The starting design is a nanobody of 118 residues, modelled against the ribonuclease P protein component from Cytophagia. No measurement enters this account: every structure and every effect on binding is a prediction. Numbering runs sequentially along each chain and follows no antibody scheme.

Target sequence: MNYRLPKSERLHADKLIKELFNEGSSFFLYPFKVQFIVKKDQGSGTSEVLFSVSKKKIKKAVGRNFVKRRMREAYRLNKGLIPSTAPAMCIGLIYVSSDLMEFSEIETKIIMALKKLASIVSEN

Starting design: EVQLVESGGGLVQPGGSLRLSCTASGMIRSIIRMGWYRQAPGNQRELAATINSDGSTNYADSVKGRFTISRDKNTVYLQMNSLKPEDTAVYYCHLKAEMRMGVRLSYWGQGTQVTVSS

This is the structural model for those sequences.
């Protein structure tokens, strides 16, 4: 199991970020809104992820950074829940709670979100 | 499975007209938005026109006054008048639909070629 989250797995391209939020698919699983697109014409490309924390819900940068770091850690440890047979995706994980959740709760919710994402994409 | 079937593309002279259609089929709870995006060779895919479930529309500046989007149930139409060579592109139908409560999915058609050439 590869638990690393290298730069190639981080969503950077402004074009893809805009596409993700304007034309992407989505679902809600408190405390996350999950945005995603399936990369076309790239059967086995690398999935990319963006982490965001709502400024409206958590106003202090220190609080947002702590939540974002926990989200990155939880994703890094659990990204293998998406099967290797699934298509590569661009994924946005947006934290929309005002609570500064413990790592264990964030990890539980990330696991649930990744399982739901895997289920949706495997239904074709 | 949701499918989008596009038709109406082709070759036309400058100043001519084409009408694109796209029909969405499958189990859809509700349509949020349908529309057309286009991609010319070497360029990024860009919005041409969209129509929301409430009937409101959005057009790229480059097509305003020449293109008209409309929808009848699960079929979206793009009437393209006064076509110019710069309108040459592959046109993709796009659907954003609610599939079940809280789950909104985006679908793309296979694309249809529009070529405007003298």

The nanobody lies against a helix, loop and strand spanning target residues 15 to 27, and against the target's C-terminal helix. Its framework residues Y37 and W108 and its CDR3 residue H94 surround target E23, to which Y37 also hydrogen bonds. Framework Q44 rests against target K15, R45 forms a salt bridge with E19, and R33 of CDR1 bonds to the backbone of N22.

Further along CDR3, K96 bonds to the backbone of target G24, R104 pairs backbone to backbone with S26, and S106 bonds to E23 and S25. Binder L105 leans on target I120, and R100 forms a salt bridge with E123.

## Mutant 1: positions 103 and 106

Replacing V with D at position 103 and S with T at position 106 is predicted to impair binding. Binder V103 grazes target S26, F27, K116 and I120, while S106 lies against G24, bonding to the E23 backbone and, through its own backbone, to S25. The mutant cannot be placed reliably, so its contacts are unknown. A charge near hydrophobic residues or an extra methyl near G24 could be responsible.

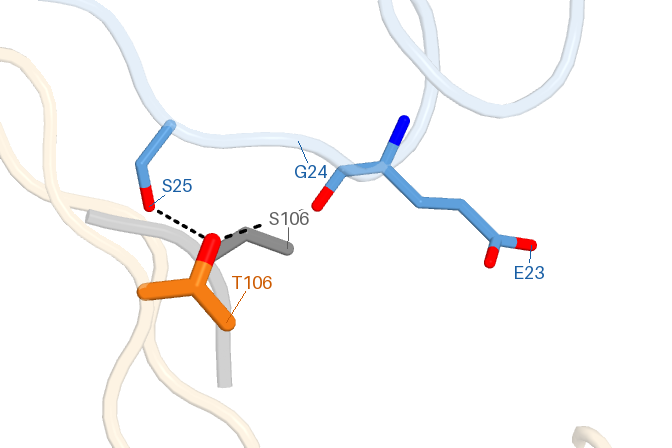
S to T at position 106 beside target E23, G24 and S25, with the old side chain in gray, the new in orange and target residues in blue. These views use one predicted model apiece and draw its polar contacts as dashes; the description keeps to bonds found in a majority of the models.

## Mutant 2: positions 104 and 106

R to S at position 104, together with S to N at position 106, is also predicted to impair binding. No dependable pose emerges. Serine could in principle keep the backbone pairing of binder R104 with target S26, whereas asparagine may fit poorly beside G24, but the replacements cannot be judged separately.

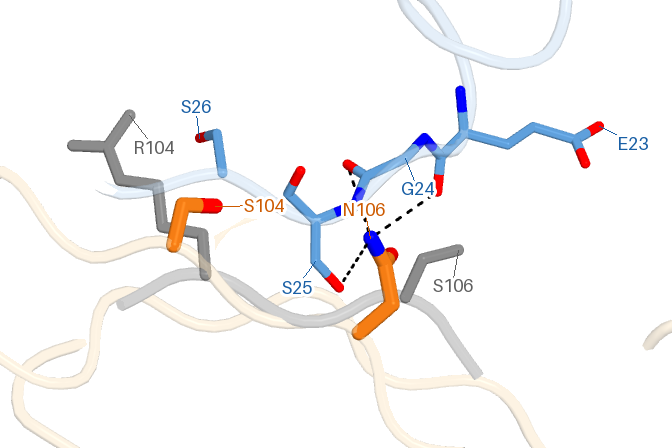
R to S at position 104 and S to N at position 106, with target E23 to S26.

## Mutant 3: position 106

On its own, S to W at position 106 impairs predicted binding. The pose is again uncertain. Binder S106 sits directly against the target's main chain at E23 and G24, where an indole probably finds no room and cannot reproduce the hydroxyl's bond.

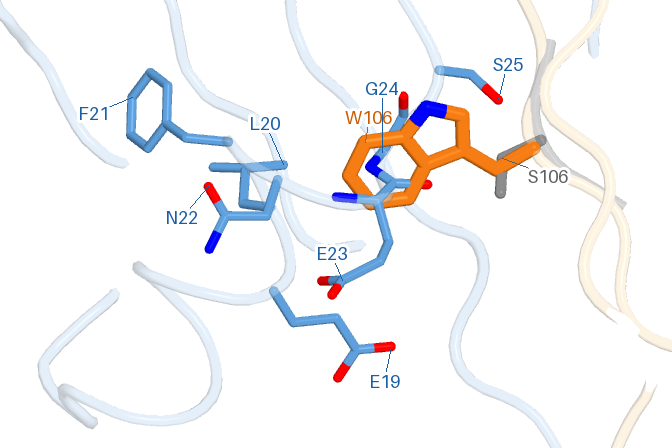
S to W at position 106, laid onto the earlier pose, with target E19 to S25.

## Mutant 4: positions 104 and 105

The pair R to K at position 104 and L to F at position 105 is predicted to impair binding. The original binder residues pair with target S26 and touch I120, respectively, but the mutant has no trustworthy placement. Since lysine preserves the charge, the rigid phenyl ring is a plausible, though unproven, cause. The starting sequence remains the working design, the best so far.

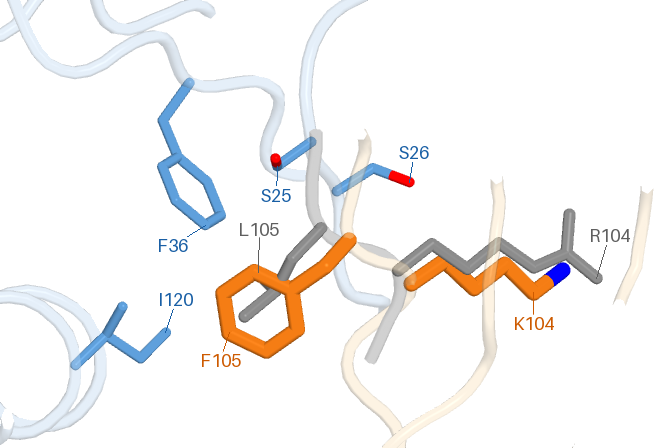
R to K at position 104 and L to F at position 105, with target S25, S26, F36 and I120.

## Mutant 5: position 30

S to G at position 30 is predicted to improve binding, and the mutant becomes the working design. Neither residue at this CDR1 position touches the target consistently. A hydrogen bond appears elsewhere, between binder Q44 and target K15. Glycine may relax the loop, but the contacts offer no direct explanation.

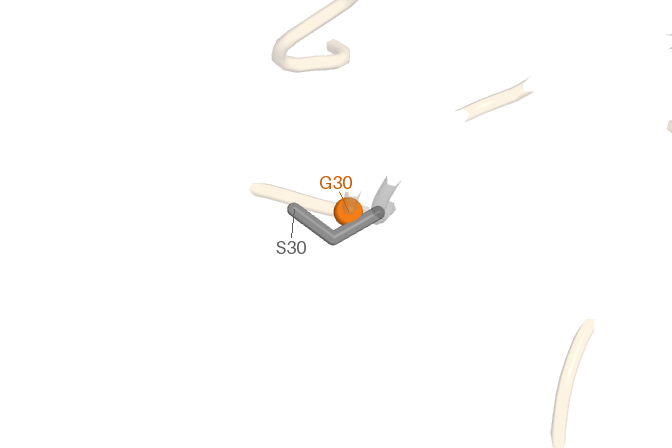
S to G at position 30, with no target residue near enough to draw.

## Mutant 6: positions 104 and 105

With R to E at position 104 and L to M at position 105, predicted binding improves, and both replacements are carried forward. Binder E104 keeps the backbone pairing with target S26 and adds a side-chain bond to it. Where L105 only brushes target S25, F36, I120 and N124 in the working design, M105 settles against the first three, perhaps because it is unbranched and flexible.

Binder V103 now presses against I120 and the M101 backbone bonds to target K116, although the bond from Q44 to K15 disappears. The credit belongs to the pair.

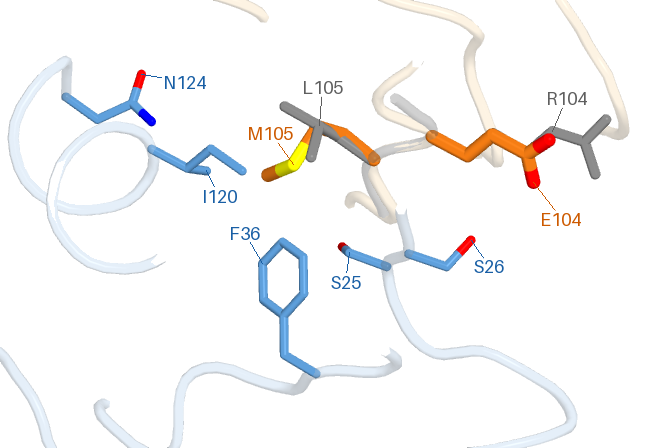
R to E at position 104 and L to M at position 105, with target S25, S26, F36, I120 and N124.

## Mutant 7: position 105

M to H at position 105 is predicted to impair binding. The histidine leaves target F36 and I120 to bond with S25 and the G24 backbone, and the pose shifts. Binder M101 and V103 gain contacts with I120 and F36, but Y37 loses E23, R33 loses N22, and K96 approaches the like charge of target K33. Polar bonds here seem a poor exchange for methionine's hydrophobic fit.

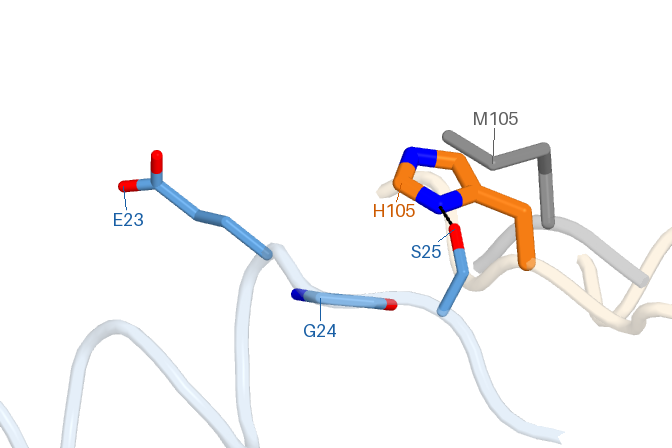
M to H at position 105, with the old binder laid onto the new pose beside target E23, G24 and S25.

## Mutant 8: position 102

Predicted binding improves with G to S at position 102, which joins the working design. The glycine skims target S26 and F27, and the serine only skims F27 and K116. Its neighbours change more: binder M101 comes to rest on S119 and I120, and V103 on F27, while R33 releases N22. Serine may act indirectly, steadying the loop in a shape that presents these hydrophobic side chains.

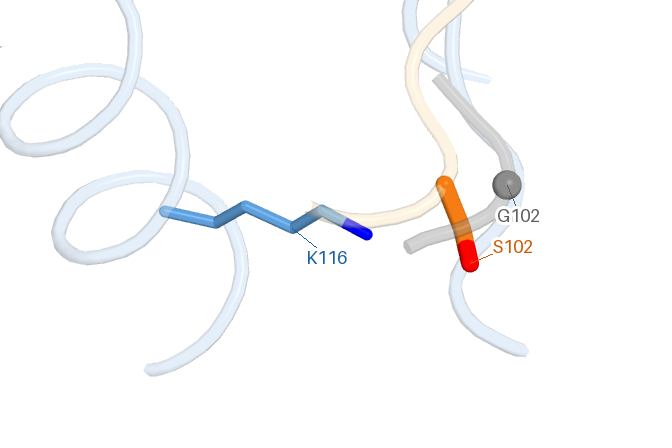
G to S at position 102, with target K116.

## Mutant 9: position 102

S to Y at position 102 is predicted to impair binding severely. The tyrosine makes more contact than the serine, lying against target F28 and pairing with its backbone. Binder R33 also regains N22, and M105 touches S25. However, M101 loses K116, S119 and I120, which suggests that the large ring draws the loop away from a more valuable site on the helix.

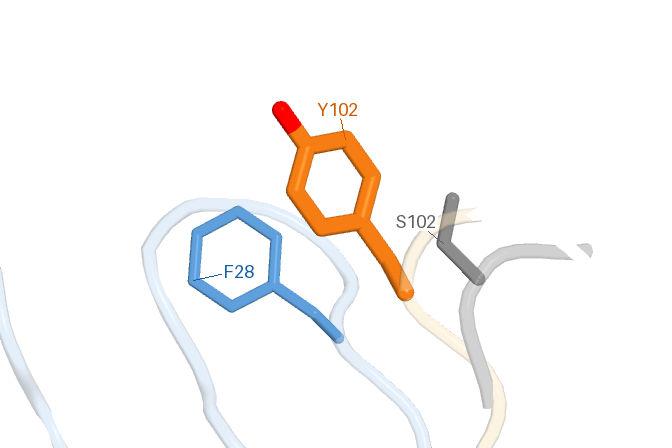
S to Y at position 102, with the old binder laid onto the new pose beside target F28.

## Mutant 10: position 94

H to Y at position 94 is predicted to improve binding and is retained. In the working design, binder H94 has only a glancing contact with target E23. The longer tyrosine lies against that residue and reaches its backbone with a hydrogen bond, while binder S106 gains a bond to the G24 backbone. The phenol appears to supply both reach and a well-placed hydroxyl.

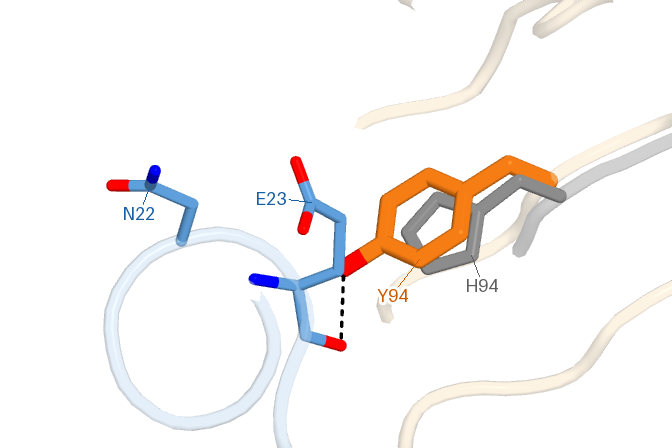
H to Y at position 94, with target N22 and E23.

## Mutant 11: position 94

Y to V at position 94 greatly impairs predicted binding. Valine scarcely reaches target E23 and has no hydroxyl to bond with it. Binder R33 engages N22 and forms a salt bridge with E23, and S102 pairs with F28, but M101 loses K116, S119 and I120. Shortening this side chain seems to unsettle the far end of CDR3 as well.

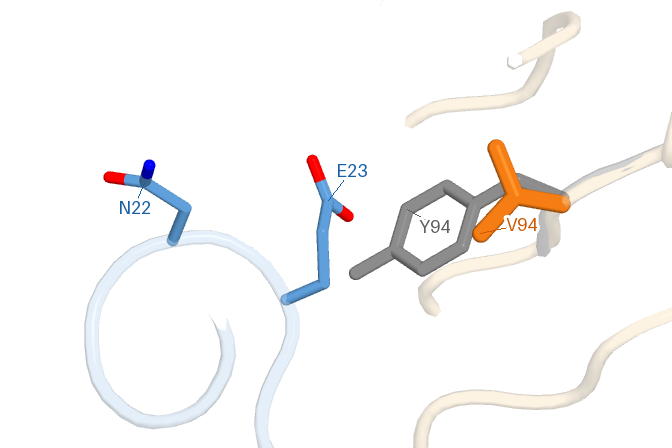
Y to V at position 94, with target N22 and E23.

## Mutant 12: position 101

M to V at position 101 is predicted to impair binding. The methionine's backbone bond to target K116 and its contacts with S119 and I120 all vanish, and binder V103 leaves F36 and I120. New bonds from binder R33, Q44 and S102 to target N22, K15 and F28 do not compensate. A short, branched side chain probably cannot lie along the helix as methionine does.

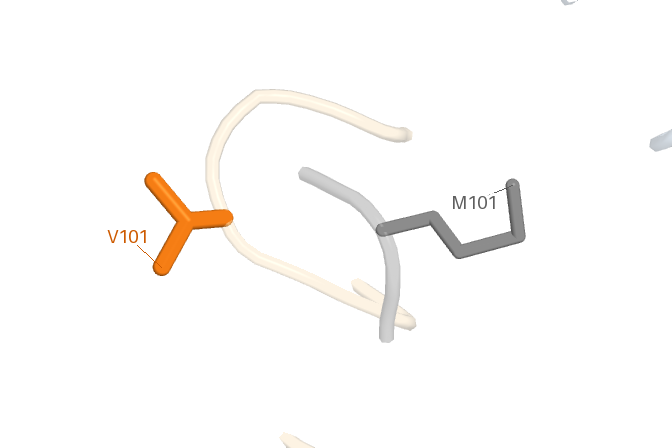
M to V at position 101, with the old binder laid onto the new pose and no target residue near enough to draw.

## Mutant 13: position 94

A large impairment of binding is predicted for Y to L at position 94. Leucine keeps neither the tyrosine's bond to target E23 nor any lasting contact with the target. Taken with valine, this suggests that a hydrophobic side chain alone is insufficient here.

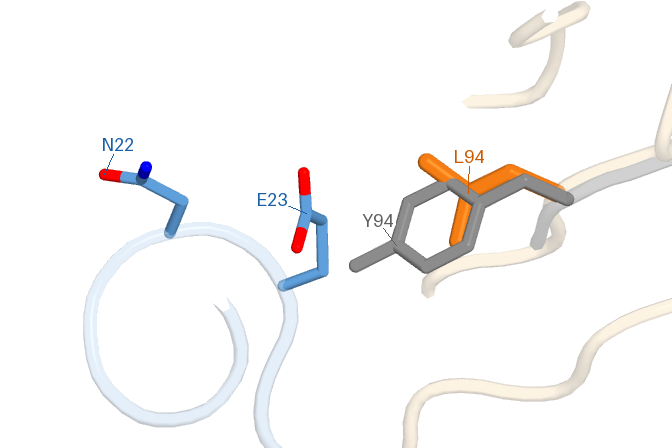
Y to L at position 94, with target N22 and E23.

## Mutant 14: positions 101 and 104

Combining M to Y at position 101 with E to L at position 104 is predicted to impair binding. The backbone bonds to target K116 and S26 survive, but the tyrosine does not take up methionine's place on S119 and I120. Binder R100 loses its salt bridge with E123, and V103 leaves F27 and F36. A poorly fitting ring would explain this, although the leucine may contribute.

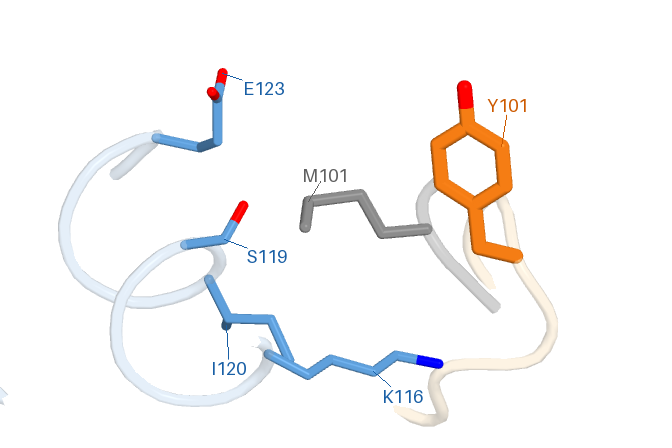
M to Y at position 101, with target K116, S119, I120 and E123.

## Mutant 15: positions 104 and 106

E to D at position 104 with S to V at position 106 sharply impairs predicted binding. Binder D104 still pairs with target S26. V106 touches G24 and keeps the backbone bond to S25, but lacks serine's bonds to the E23 and G24 backbone, and binder Y94 loses its bond to E23. The contacts point toward the missing hydroxyl without clearing the aspartate.

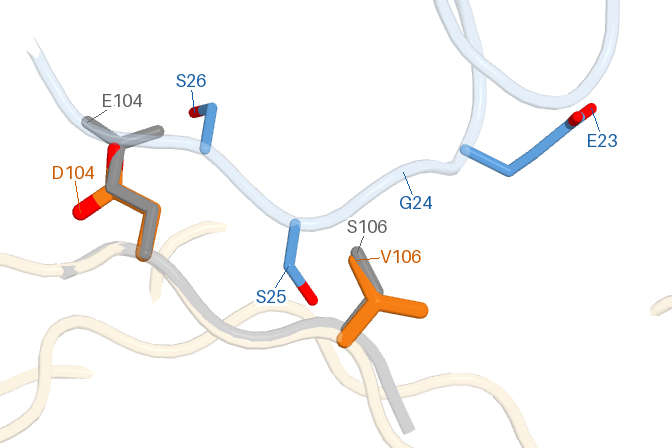
E to D at position 104 and S to V at position 106, with target E23 to S26.

## Mutant 16: position 56

S to D at position 56 leaves predicted binding essentially unchanged and is not adopted. Neither residue at this CDR2 position engages the target, so the new charge presumably has little to act on.

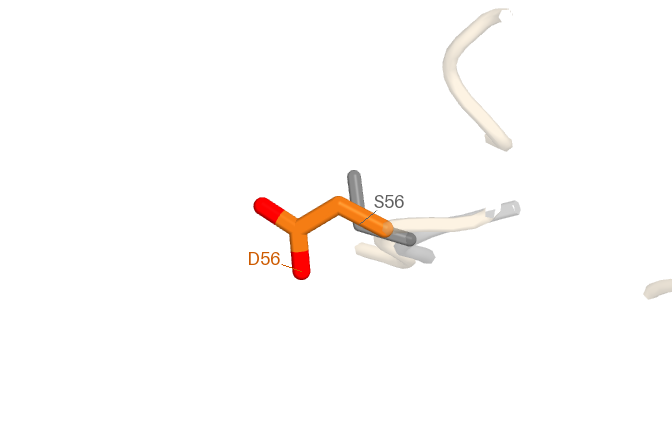
S to D at position 56, with no target residue near enough to draw.

## Mutant 17: positions 100 and 106

R to L at position 100 and S to G at position 106 are together predicted to impair binding strongly. Leucine forfeits the salt bridge with target E123, and glycine loses the bonds to E23 and G24, keeping only the backbone bond to S25. Binder M105 gains contact with S25, but M101 slips off S119 and I120, and V103 off F27. Each replacement removes a polar anchor, and their shares cannot be separated.

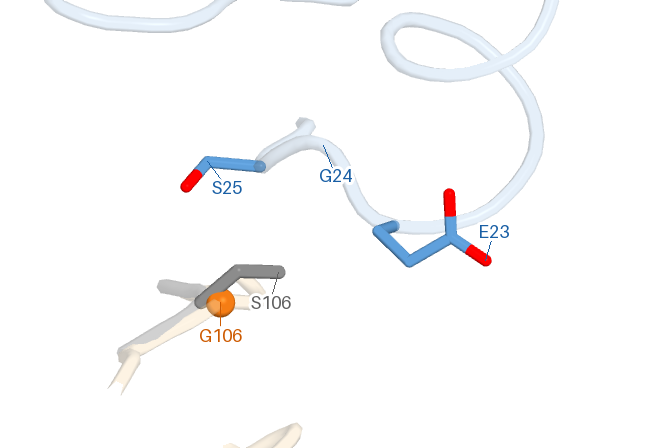
S to G at position 106, with target E23, G24 and S25.

## The final design and the target's preferences

The best design overall is mutant 10, carrying S to G at position 30, H to Y at position 94, G to S at position 102, R to E at position 104 and L to M at position 105. It is predicted to bind far better than the starting design, and its interface is modelled with confidence.

Final design: EVQLVESGGGLVQPGGSLRLSCTASGMIRGIIRMGWYRQAPGNQRELAATINSDGSTNYADSVKGRFTISRDKNTVYLQMNSLKPEDTAVYYCYLKAEMRMSVEMSYWGQGTQVTVSS

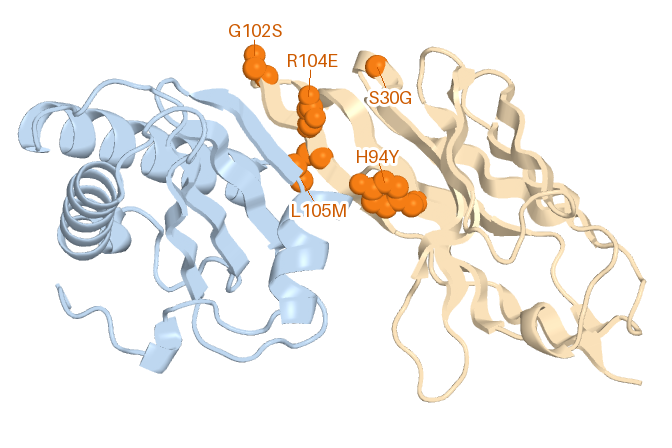
The whole final complex, with the target in pale blue, the binder in pale orange and the side chains that differ from the start as orange spheres.

The predictions favor a binder that holds two neighbouring surfaces at once. Around target E23 to S26, they favor hydrogen bonds to exposed backbone: from tyrosine at binder position 94, lysine at 96, a small serine at 106, and the main chain at 104, where glutamate is carried but never tested alone. Binder Y37 and W108 complete the enclosure of E23. On the patch formed by target F27, F36, S119 and I120, they favor flexible methionines at 101 and 105, with valine at 103 and a small serine between at 102. Arginine at 100 supplies the charge that meets E123.

The predictions disfavor aliphatic residues at 94, bulk at 102 or 106, and histidine at 105. Every mutant lacking S106 or replacing M101 also fares worse, though most of these carry a second replacement. New polar bonds, such as those to target N22 or F28, are best avoided when they come at the cost of the hydrophobic contacts around I120.